# Tuning a minibinder against an SGNH/GDSL hydrolase

The target is an SGNH/GDSL hydrolase family protein from Burkholderiales.

Target sequence: MLLAAKFALGPVLLRQGRAVRRTALRLPEPAGPRHGVAGGGEPRLRLLLVGDSSAAGVGLQHQSQALALPLANVLAQRLDGAVAWQLLAETGLDTRGAQALVGRSDVAAADVVVTVLGVNDVTSQQAARGFVAETARLWTQVRQRTGARWAVVCGLPPMELLTAMPQPLRWYLGRYASGLDAALRGWAGDEGLGFCSLHWAADPSLLAPDGFHPGAALYPLWAQRLADLIAGERARWAPP

Starting binder: DDDPDEAFNRLMRIFFGNDDAEEARRDFERFLRELEEHYPDLDYDELRRIYLPELEELFSDNGRFADVF

All structures and binding changes here come from computational prediction, with nothing measured in the lab.

## Helix 1 and the tail loop

Q: What does N9->Q + F16->W do in the binder's first helix?

A: The variant is predicted to bind more tightly and becomes the incumbent, the design that further mutations build on. W16 keeps phenylalanine's contacts with target L14 and Q125, and its larger ring also reaches target L13 and L169. Q9 trades a hydrogen bond to target Y172 for one to the backbone of target Q125. Either mutation could supply the gain.

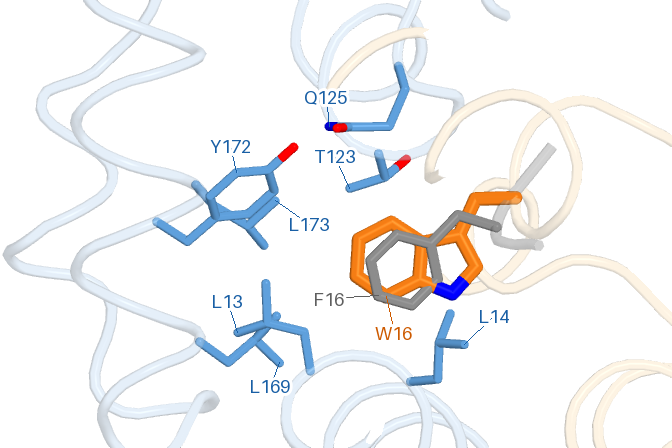
F16->W, with the old side chain gray, the new one orange and target residues, including L13, L14, Q125 and L169, blue. Each close-up shows one of several predicted models, with close polar atoms joined by dashes; the text follows the consensus of the predictions, so the two can differ.

Q: How does D5->I + D61->S + D67->E fare, changing acids in helix 1 and the tail loop?

A: It scores below the incumbent. E67 gains a salt bridge to target R21, but I5 cannot keep the one to target K6, perhaps the costlier change. D61 had only marginal contacts to lose.

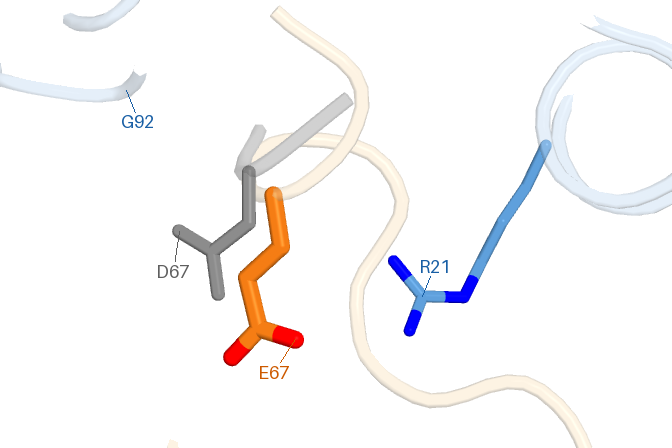
D67->E beside target R21 and G92.

Q: What follows from replacing aromatic rings with W16->N + F65->L?

A: The calculation strongly disfavors it. Small, polar N16 lies against target S124 and Q125 but gives up target L13, L14 and L169. In the tail, L65 loses target L173. Reduced hydrophobic burial is the likely cost.

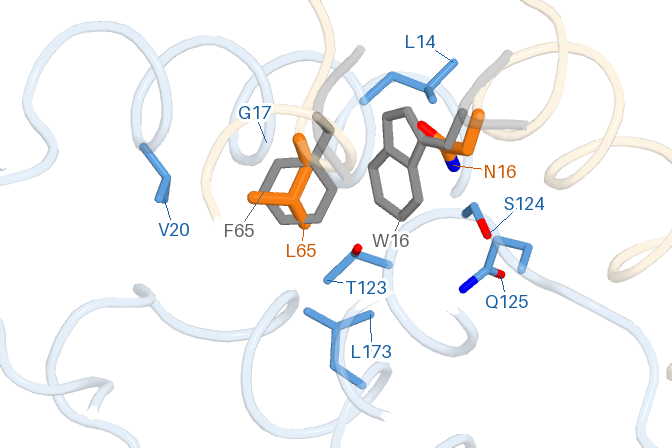
W16->N + F65->L among target L14, V20, Q125 and L173.

Q: What about A7->E + E54->S + F65->M, spanning helix 1, helix 3 and the tail?

A: It comes out far behind in the prediction. S54 forfeits salt bridges to target R15 and R18, while M65 retains target G17 but loses target V20, T123 and L173. Both losses plausibly matter. Binder position 7 stays peripheral.

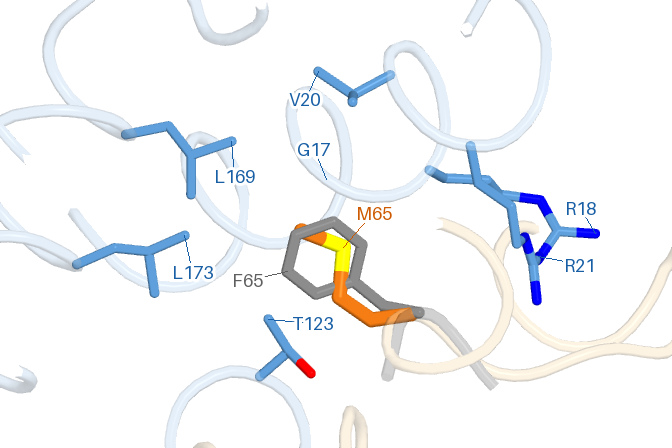
F65->M near target G17, V20, T123 and L173.

## Along the target's first helix

Q: How is F15->I + D67->A received?

A: It is predicted to be very damaging. In helix 1, I15 touches target L14 as phenylalanine did, and the tail's D67 only grazed the target, so these contacts explain little. Binder Q9 loses its hydrogen bond to target Q125, which may signal a shifted helix.

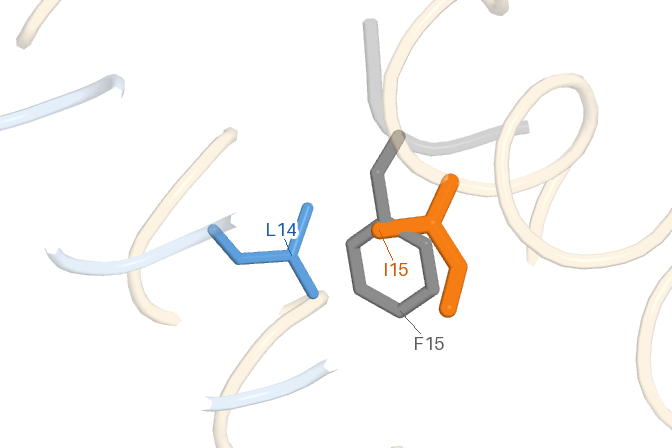
F15->I next to target L14.

Q: What happens when the charges change with D5->R + E54->S?

A: The variant scores far below the incumbent. R5 puts positive charge near target K6 and R175, replacing a salt bridge with probable repulsion. S54 again abandons the bridges to target R15 and R18. Binder E57 and D61 now pair with target R18, apparently without making up the difference.

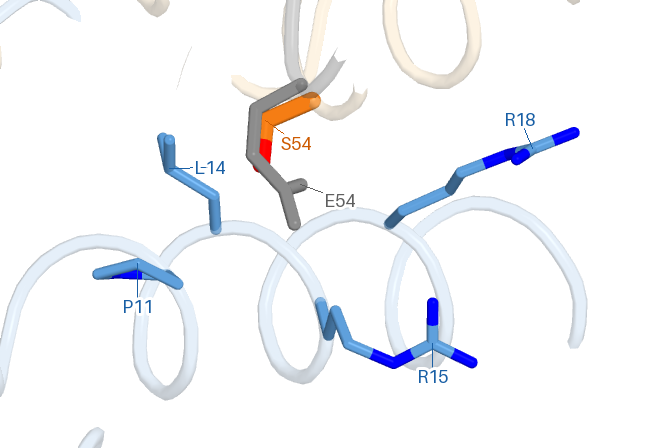
E54->S facing target P11, L14, R15 and R18.

Q: Where do the tryptophans of Y51->W + N62->W leave the design?

A: Behind the incumbent in the prediction. In helix 3, W51 preserves tyrosine's contacts, including the hydrogen bond to the backbone of target F7, and the tail's W62 adds packing against target R18 and R21. However, binder P4 loses target L3 and K6, so the added bulk may disturb the fit elsewhere.

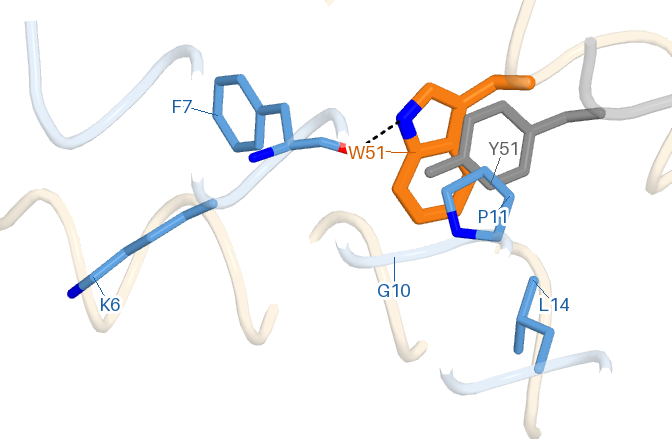
Y51->W against target F7, G10, P11 and L14.

Q: What is the effect of W16->F + L47->F + V68->L?

A: The variant is predicted to bind more weakly. F47 in helix 3 still meets target F7, and L68 in the tail adds target V20 and F212. F16, though, loses target L13 and L169. This fits a preference for tryptophan there, without isolating it.

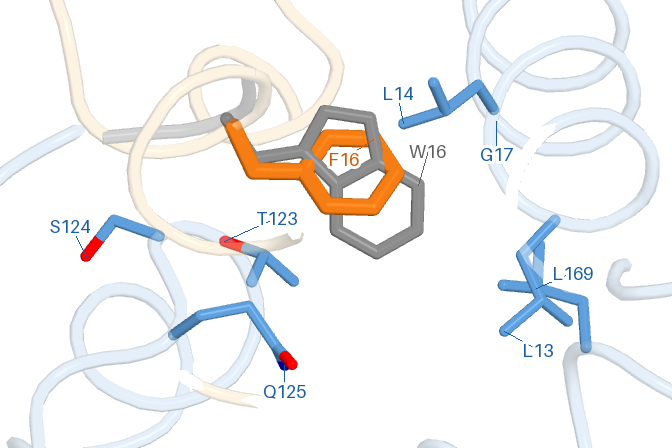
W16->F with target L13, L14, Q125 and L169.

Q: How does helix 1 take D5->P + F15->A?

A: The pair is heavily disfavored by the calculation. Proline removes the salt bridge to target K6. A15 still touches target L14, but a methyl group presumably fills much less space than a ring.

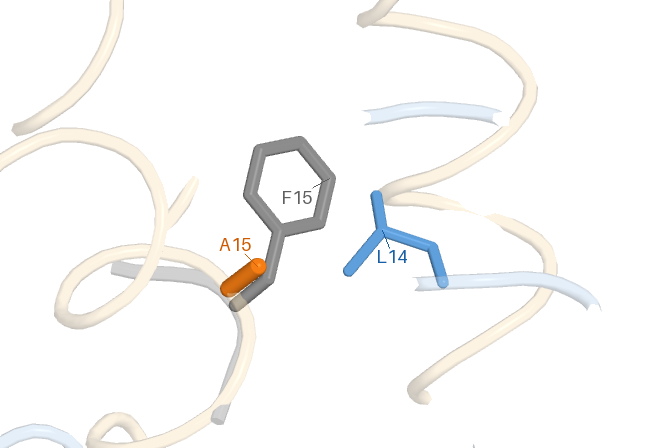
F15->A beside target L14.

Q: And F31->I + V68->Y, in helix 2 and the tail?

A: It scores far below the incumbent. F31 rested against target F7, whereas I31 makes no lasting target contact. Y68 keeps target R21 and adds target R26. A gap in the hydrophobic cluster around target F7 is a plausible cause, though the tyrosine may contribute.

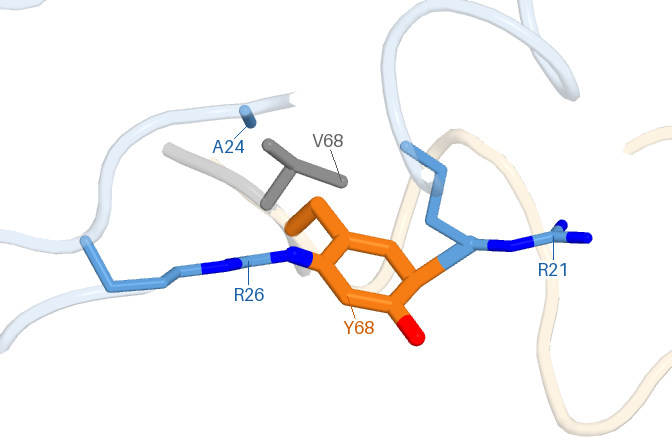
V68->Y near target R21, A24 and R26.

## Around target R18, R21 and R22

Q: What comes of R13->H + D27->A + L58->D, one mutation in each helix?

A: It is predicted to be advantageous, and all three carry forward. L58 only brushed target R18, but D58 forms a salt bridge with it, a natural match for this arginine-rich stretch. H13 keeps the hydrogen bond to the backbone of target S124 and adds one to that of target Q125, while losing target Q126. A27 lies off the interface. The credit cannot be divided among them.

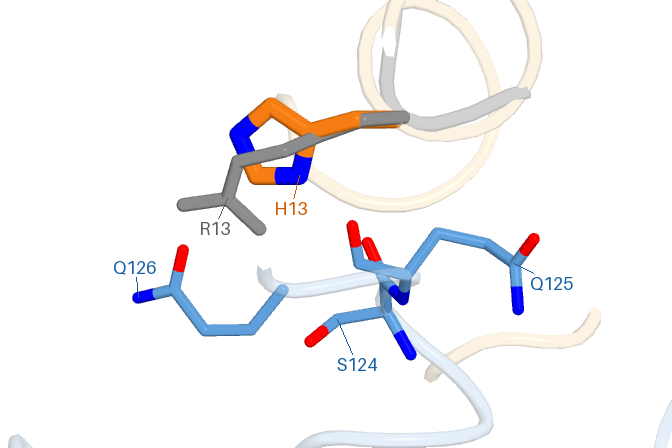
R13->H alongside target S124, Q125 and Q126.

Q: How does the tail respond to G63->I + F65->W?

A: The variant is favored by the calculation and becomes the incumbent. Where glycine hardly reached the target, I63 lies against target R21 and R22, and its backbone hydrogen-bonds to the former. W65 gains target R21 while losing target L169 and L173. New salt bridges link binder E57 and D61 to target R22, and binder D58 to target R21, suggesting that the whole segment settles against the arginines.

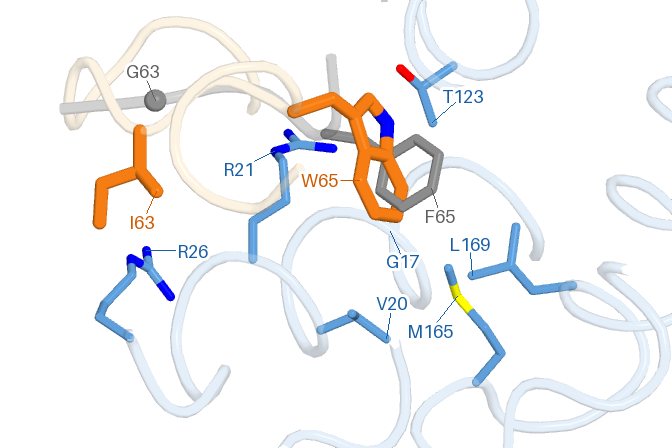
G63->I + F65->W among target V20, R21, T123 and M165.

## Helix 1 and the flanking positions

Q: What does F15->V + D61->S do to this incumbent?

A: Predicted binding is much weaker. S61 loses the salt bridge to target R22, as does binder E57. V15 still meets target L14, but valine is smaller and less suited to a helix, which may add to the cost.

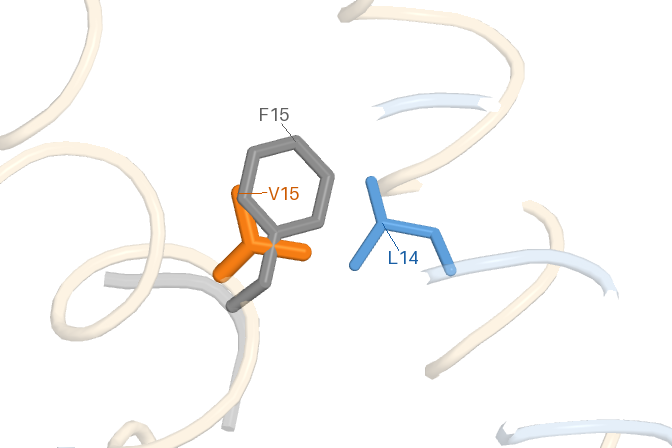
F15->V next to target L14.

Q: What about the loop mutations N18->S + A66->K?

A: They are predicted to be tolerated, scoring about level, and the incumbent stays. Binder position 18 has no persistent target contact either way, and K66 touches target G92 just as alanine did.

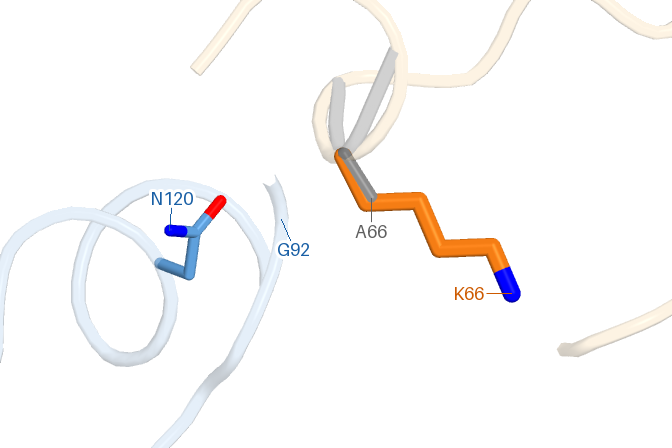
A66->K near target G92 and N120.

Q: How does A7->L + F8->T + E54->M compare?

A: It comes out behind in the prediction. F8 spanned target K6, F7, G10, L13 and Y172, of which T8 keeps only the last. M54 still covers target P11 and L14 but has no charge to pair with target R15 and R18. L7 remains marginal, so the other mutations are likelier causes.

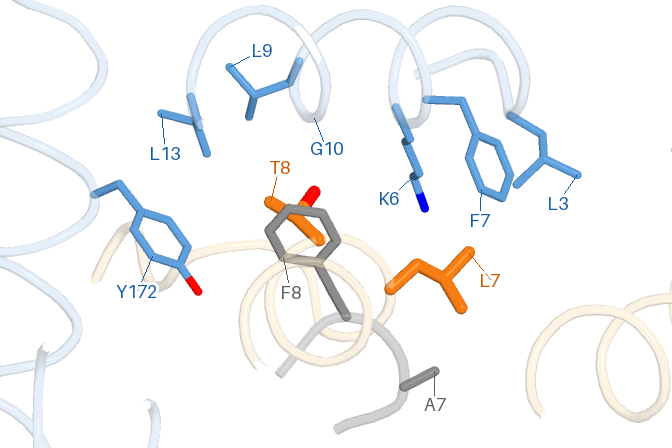
A7->L + F8->T with target L3, K6, F7, L13 and Y172.

Q: What results from F15->V + H38->Y + P53->K?

A: The calculation strongly disfavors it. Binder positions 38 and 53, in helices 2 and 3, stay clear of the target, although they could affect the fold. V15 keeps target L14, while binder F8 loses target L13. Every variant replacing F15 falls far behind, hinting that its ring supports helix 1's placement, but none changes it alone.

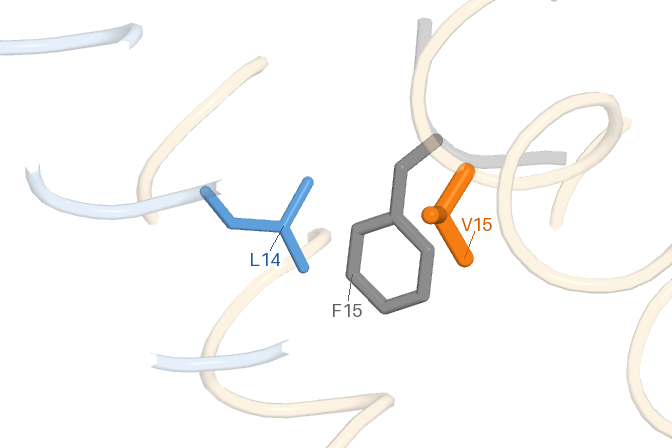
F15->V facing target L14.

## The whole interface

The best design carries N9->Q + R13->H + F16->W + D27->A + L58->D + G63->I + F65->W. It scores far above the start, and its interface is predicted with confidence.

Final binder: DDDPDEAFQRLMHIFWGNDDAEEARRAFERFLRELEEHYPDLDYDELRRIYLPELEEDFSDNIRWADVF

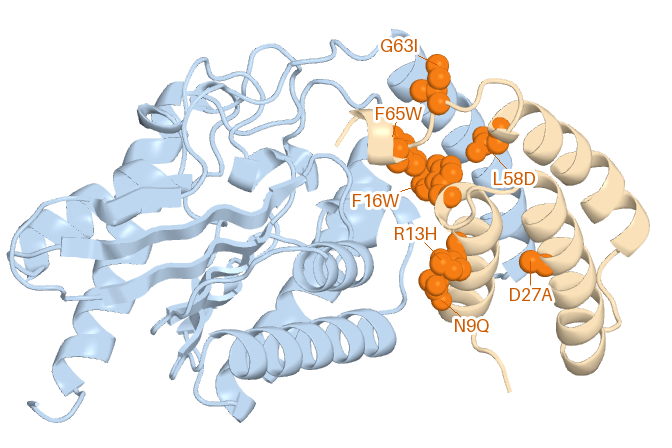
The final complex, with the target pale blue, the binder pale orange and side chains that differ from the start as orange spheres.

Because mutations came in groups, preferences at single positions are inferences. The predictions favor large hydrophobic side chains along target F7 to L14: binder F8, F15, W16, F31 and Y51. Beside them, binder Q9 and H13 offer hydrogen bonds to the target backbone at Q125 and S124.

They also favor acids opposite the target's positive charges: binder D5 for target K6, and binder E54, E57, D58 and D61 for target R15, R18, R21 and R22. In the binder's tail, the preferred combination is isoleucine at 63 with a large aromatic at 65.

The changes to avoid, according to the predictions, are shrinking the aromatic anchors and neutralizing or reversing the acids that form salt bridges, even when new contacts appear elsewhere.